Side-chain swaps in a nanobody against a Thelazia callipaeda nuclear receptor domain-containing protein

The target was a nuclear receptor domain-containing protein from Thelazia callipaeda, possibly a single domain of it: MVKKLCKICKRKATGRHYGVESCEACKCFFRRVAKSRVKYYCQNGGSCKIDLDKRSSCQACRFNLCIDAGMTFLRK

The starting nanobody, numbered sequentially along its chain, was: QVQLQESGGGLVQAGGSLRLSCAASGNLDYVFLIGWYRQAPGKERELVAGIYSGIGPRYADSVKGRFTISRDNAKNTVYLQMNSLKPEDTAVYYCAVLEIDDPDDDDGSDYWGQGTQVTVSS

All structures and binding outcomes described here are computational predictions, and none has been measured.

The first variant combined D104Y and G108T in the nanobody's CDR3, and it ranked lower than the starting design. D104 had only grazed target Y18 and R31, while G108 lay lightly against target F73, L74 and R75. The variant could not be placed reliably on the target, and such faint original contacts did not explain why.

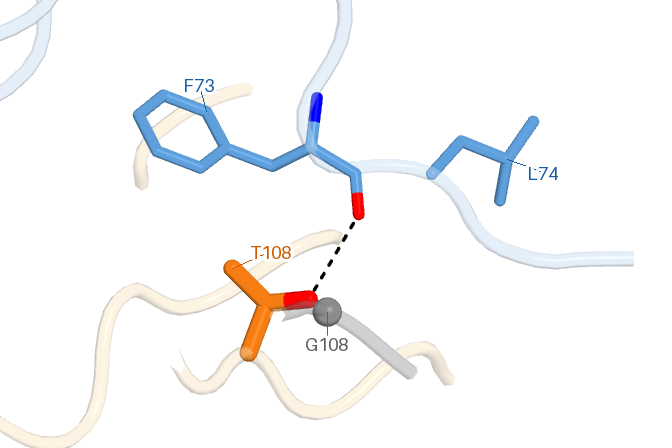
G108T near target F73 and L74, with the old side chain gray, the new one orange and target residues blue. Throughout, dashed lines are the polar contacts of just the one model drawn; some don't hold up in repeat predictions, and the text doesn't count them.

I100V, also in CDR3, was disfavored by the calculation. The isoleucine had packed against target A34 and F73. Valine is one carbon shorter and may have filled that space less well in this design, though no dependable pose emerged to show it.

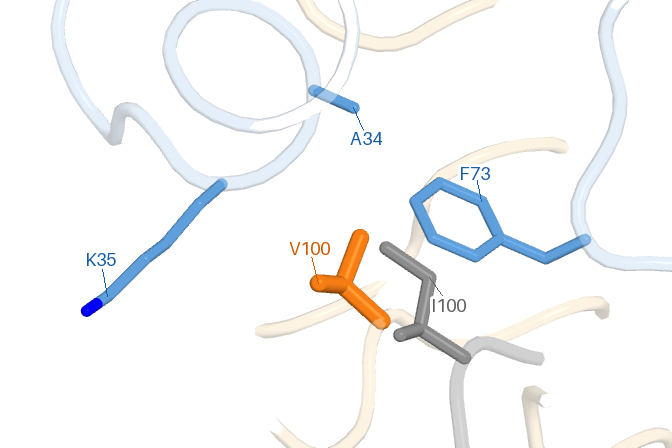
I100V with target A34, K35 and F73.

The predicted effect of I51V in CDR2 was negative. I51 had scarcely touched target K39, so the contacts offered little explanation, and the variant's binding geometry was uncertain.

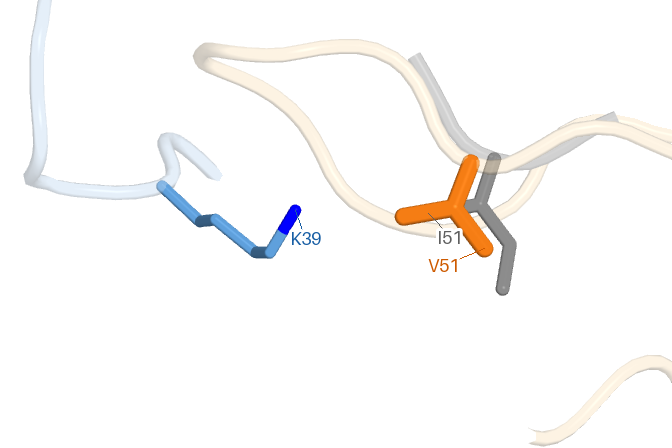
I51V beside target K39.

Y30G in CDR1 ranked lower. The tyrosine had rested on target K35 and hydrogen-bonded to its backbone. Glycine offers no side chain for packing and makes a loop more flexible, either of which could explain why no clear pose was found.

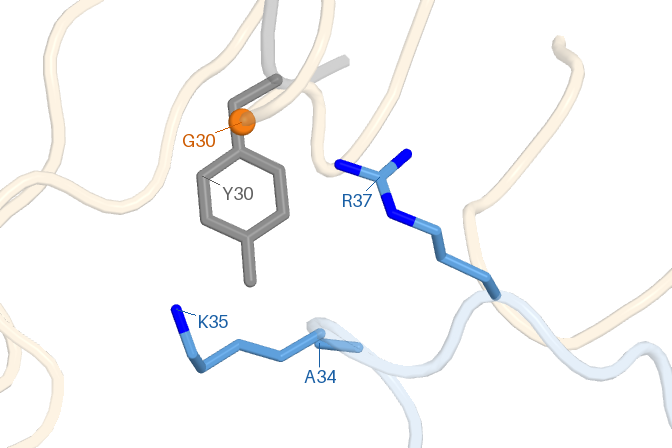
Y30G with target A34, K35 and R37.

Together, Y52A and G54N in CDR2 were predicted to be severely damaging. Y52 had packed on target I67 and made a backbone hydrogen bond to target K39, while G54 paired backbone to backbone with target Y40. Losing the ring or disturbing that pairing might have been responsible, but the model settled on no reliable arrangement.

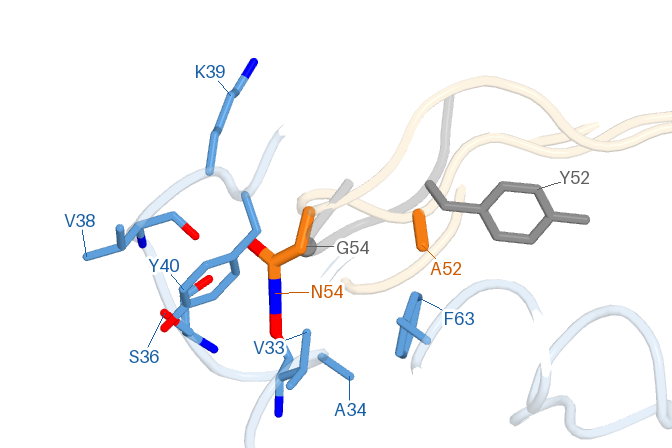
Y52A and G54N with target V33, A34, K39, Y40 and F63.

The calculation disfavored the CDR3 pair I100L and D106E. I100 had sat against target A34 and F73, and D106 had packed on target Y18 and formed a backbone hydrogen bond with target L74. Both swaps preserve chemistry while changing shape or reach, which suggested a sensitivity to fit, although the variant's placement was unresolved.

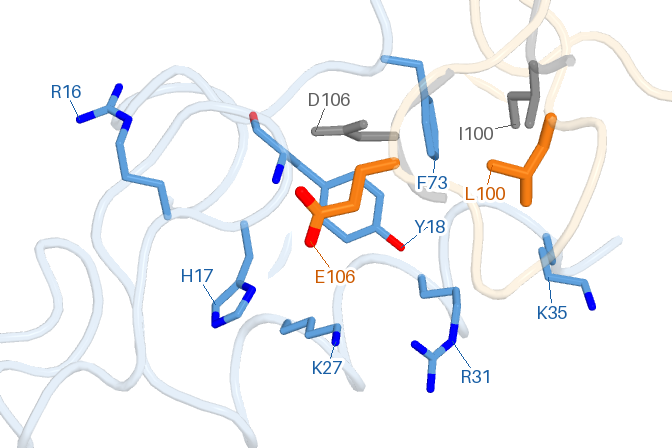
I100L and D106E with target Y18, R31, K35 and F73.

A variant with R58L in CDR2 and P103Y in CDR3 ranked lower. R58 had hydrogen-bonded to target N64, packed on I67 and formed a salt bridge with D68; of these, leucine could offer only packing. P103 had touched target K35 and made a backbone hydrogen bond to target Y18. No trustworthy pose resulted, and either swap could have been the cause.

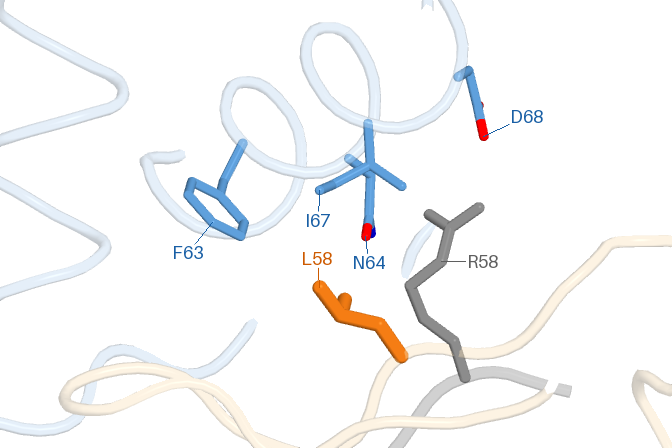
R58L with target F63, N64, I67 and D68.

G54P, made on the still unchanged starting design, was predicted to be advantageous and became the best design so far. Proline kept glycine's backbone hydrogen bond with target Y40 and added packing against target V33, Y40 and F63. Its compact ring probably filled a hydrophobic recess while stiffening CDR2. Elsewhere, binder Y52 and S53 lost hydrogen bonds, while binder Y30 gained one to the backbone of target A34 and binder D106 gained a salt bridge with target R31.

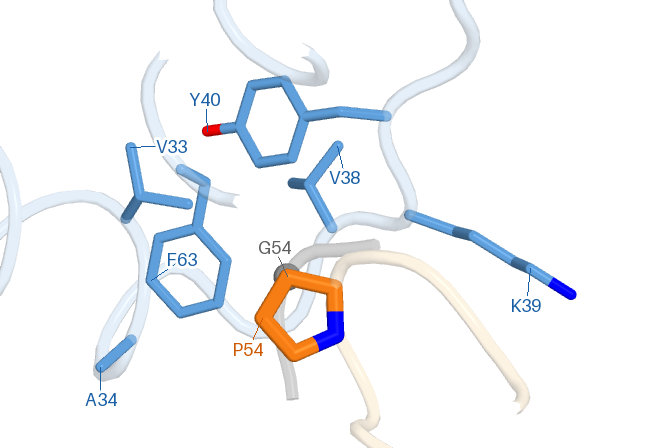
G54P with target V33, Y40 and F63.

On this new background, P54Y with R58N ranked far lower and yielded no credible pose. Tyrosine may have been too large for the space proline occupied among target V33, Y40 and F63. Asparagine, short and neutral, could not reproduce arginine's salt bridge to target D68. The two effects were not separated.

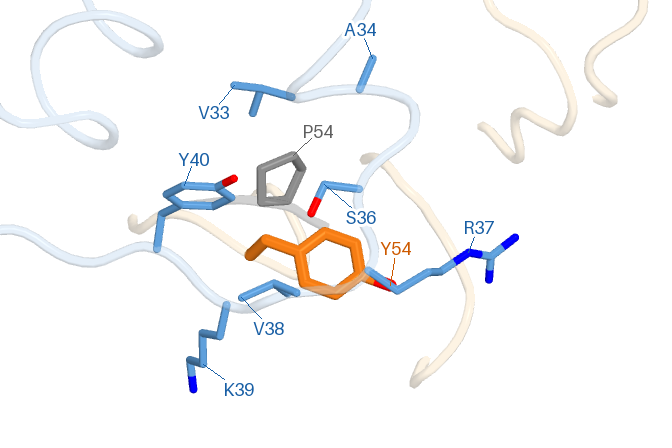
P54Y with target V33, A34, K39 and Y40.

D101Y and P103V in CDR3 were predicted to be tolerated, with essentially no change in rank, and were not carried forward. D101 had no steady contact, and the tyrosine only brushed target K35 and R37. Valine lacked proline's backbone hydrogen bond to target K35. Binder I100 gained a backbone hydrogen bond to target R37 while binder Y30 and D106 lost polar contacts, so gains and losses may have roughly cancelled.

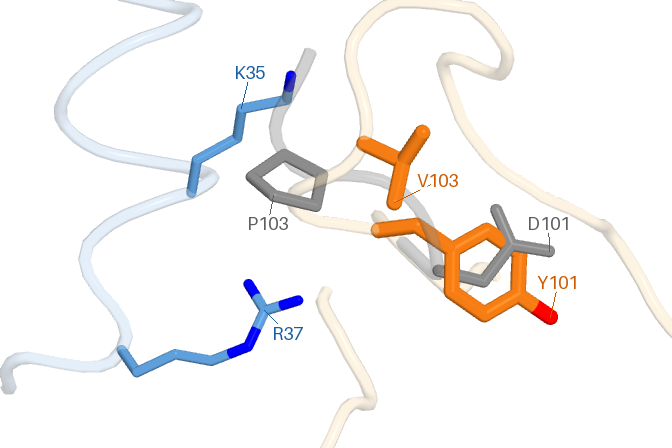
D101Y and P103V with target K35 and R37.

For I55M in CDR2 combined with D106E, the predicted effect was negative. Methionine packed on the same target residues as isoleucine: A60, F63 and N64. Glutamate reached target H17 and hydrogen-bonded to the backbone of Y18, but gave up the salt bridge with target R31, which binder D104 took over. The longer acid may have shifted the loop unhelpfully, or the flexible methionine may have fitted less snugly.

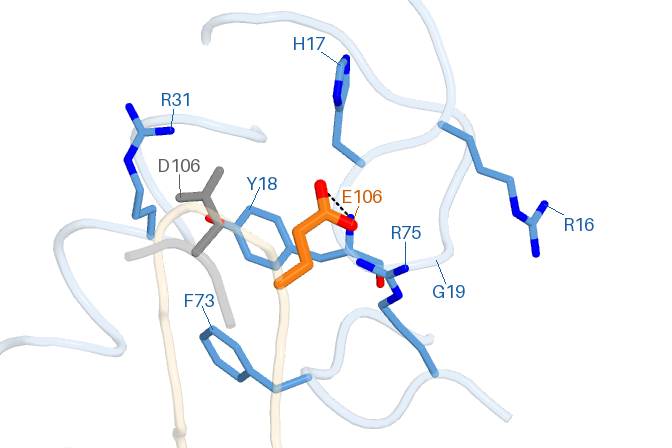
D106E with target H17, Y18 and R31.

Y52T with D104Y was strongly disfavored by the calculation, and its position on the target was left uncertain. Y52 had packed on target I67, whereas D104 had merely skimmed target K35. Both variants that removed the ring at 52 had fallen sharply, hinting that it mattered, but each carried another swap.

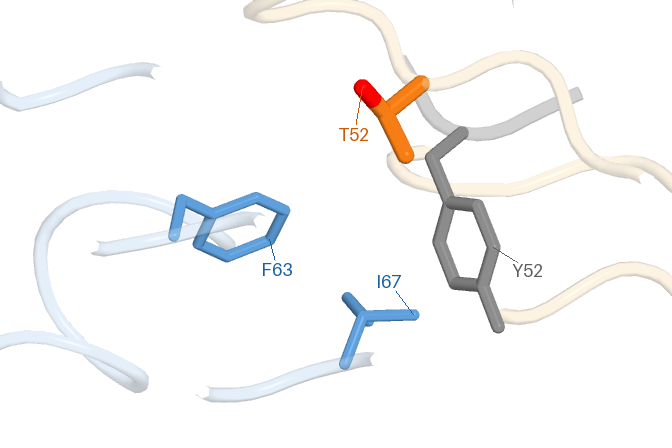
Y52T with target F63 and I67.

The CDR3 swaps L98F and D105E ranked lower as a pair. Phenylalanine packed on target F73 and L74, as leucine had. Glutamate at 105 lost the backbone hydrogen bond to target K35, and binder Y30 lost its bond to target A34.

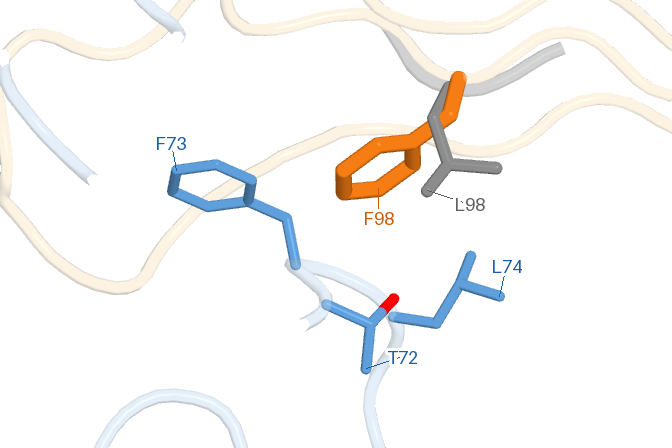
L98F with target T72, F73 and L74.

L98F alone was also predicted to be damaging, so D105E was not needed for a decline. Here the ring touched target L74 but no longer F73, and the bond from binder Y30 to target A34 again disappeared. An aromatic side chain seemed too bulky for this spot.

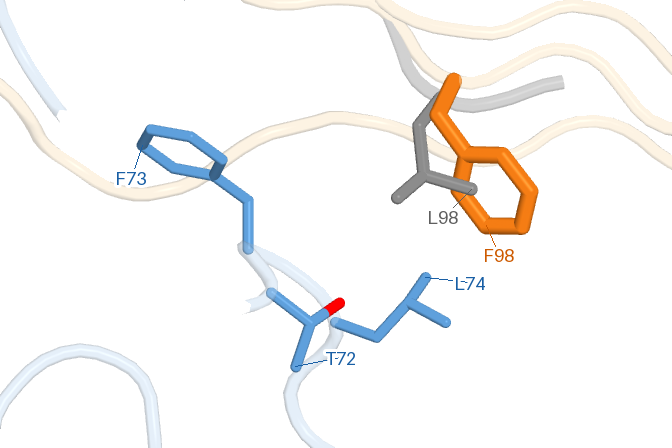
L98F on its own, with target T72, F73 and L74.

L98V together with I100V was favored by the calculation, giving a new best design so far. V98 kept contact with target L74 but not F73, and V100 kept target K35 and F73 but not A34. Binder Y30 again lost its bond to target A34, which was evidently dispensable. These losses did not explain the improvement, though smaller side chains may have let CDR3 settle more comfortably. Since I100V alone had ranked lower in the starting design, its effect may have depended on V98 or P54.

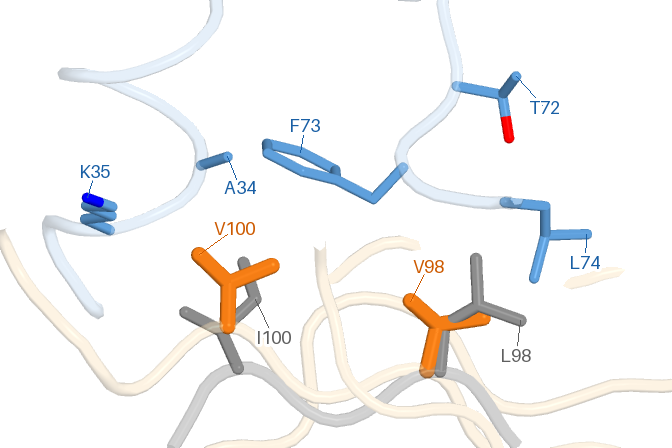
L98V and I100V with target A34, K35, F73 and L74.

Adding P103D and D110Y in CDR3 had a positive predicted effect, and both were carried forward. D103 retained proline's backbone hydrogen bond to target K35. D110 had only packed on target L74, whereas Y110 hydrogen-bonded to target T72 and the backbone of F73 and packed on R75. Binder Y37 and V98 left target L74, binder D106 and G108 paired with its backbone, and binder D102 formed a salt bridge with target R37. Tyrosine's reach and an acid near basic residues were both plausible contributors.

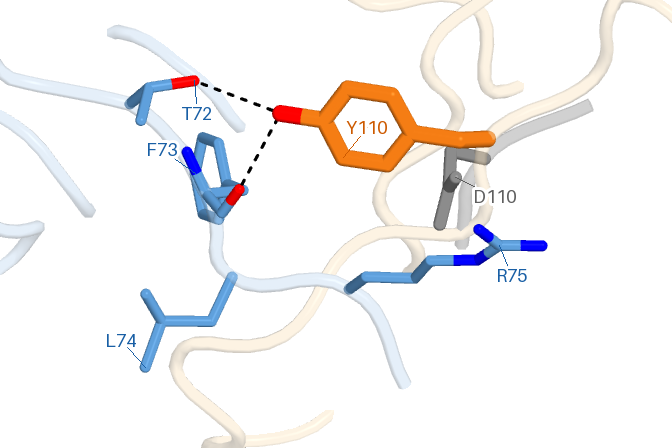
D110Y with target T72, F73, L74 and R75.

Next, P54S with D102F ranked far lower. Serine still touched target V33, Y40 and F63, kept the backbone pairing and even added a hydrogen bond to the V33 backbone, but it lacks proline's rigidity and nonpolar surface. F102 traded the salt bridge with target R37 for packing on K35. Either loss could have accounted for the drop.

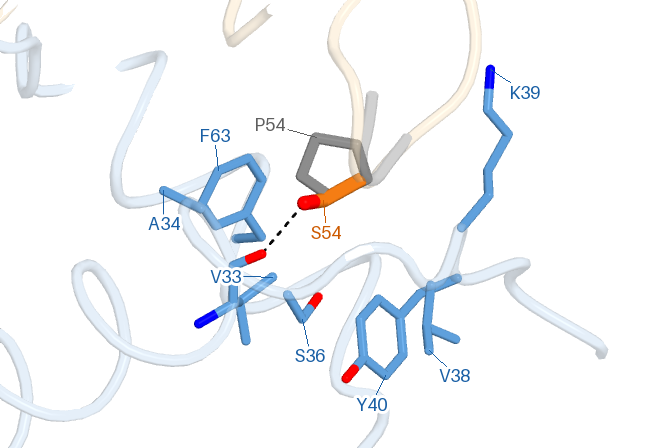
P54S with target V33, Y40 and F63.

G108Y was predicted to be highly damaging. Glycine had formed backbone hydrogen bonds with target L74 and K76. Tyrosine instead hydrogen-bonded to target Y18 and packed on F73, while binder D106 lost its pairing with target L74 and binder D107 its contact with target K76. The large side chain apparently pushed CDR3 out of its close backbone fit.

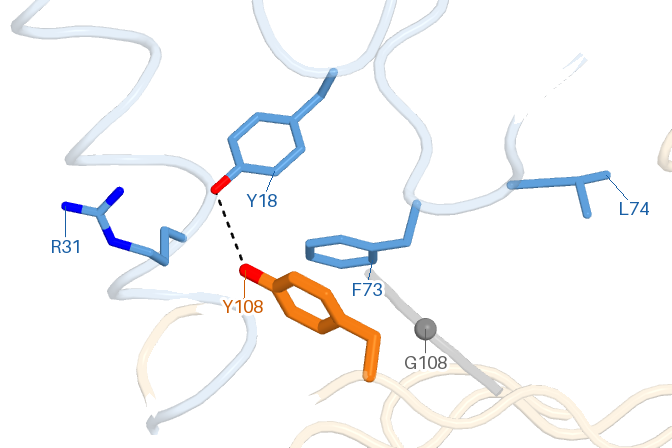
G108Y with target Y18, R31, F73 and L74.

P54G and D103P, both returns to the starting residues, were heavily disfavored by the calculation, and no convincing pose remained. Glycine removed the ring that had packed on target V33, Y40 and F63, and proline removed an acid whose backbone had bonded to target K35. The result agreed with the earlier benefit of G54P, although D103P may have shared the cost.

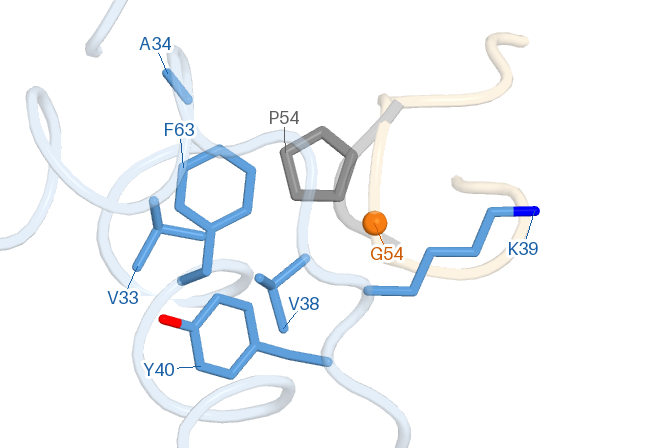
P54G with target V33, Y40 and F63.

The best design overall carried G54P, L98V, I100V, P103D and D110Y. It ranked far higher than the start, with moderate confidence in its predicted interface, and its sequence was: QVQLQESGGGLVQAGGSLRLSCAASGNLDYVFLIGWYRQAPGKERELVAGIYSPIGPRYADSVKGRFTISRDNAKNTVYLQMNSLKPEDTAVYYCAVVEVDDDDDDDGSYYWGQGTQVTVSS

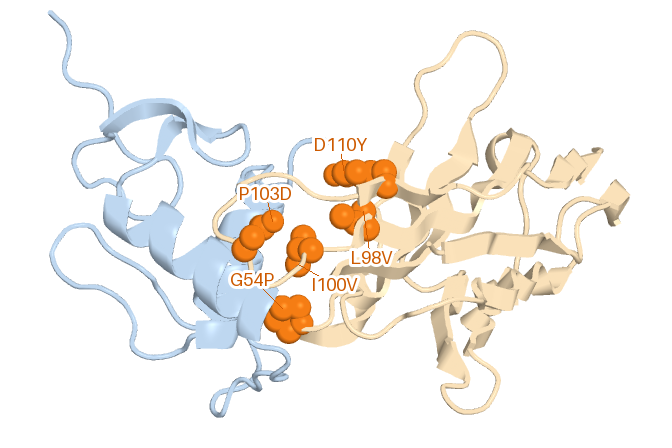
The final complex, with the target pale blue, the binder pale orange and side chains that differ from the start as orange spheres.

For this target, the predictions favored nonpolar packing against the helices. Proline at binder position 54, against target V33, Y40 and F63, had the clearest support. Around it, binder F32 covered target F30, A34, F63 and F73, binder Y52 met target I67, and binder I55 met target A60, F63 and N64. Binder R58 supplied the long, positive side chain that reached target D68. These neighbors were never swapped singly, so their importance was inferred.

In CDR3, the predictions favored valines at 98 and 100 as a pair, and aspartate at 103 together with tyrosine at 110. The acidic loop complemented a basic surface, with binder D101 meeting target K76 and binder D102 meeting target R37, while binder D106 and G108 lay along the backbone of the target's tail. The calculations argued against aromatic bulk at 98 or 108 and, in the starting design, against trimming Y30, I51 or I100 alone. More tentatively, they disfavored replacing Y52 or R58, or lengthening D106.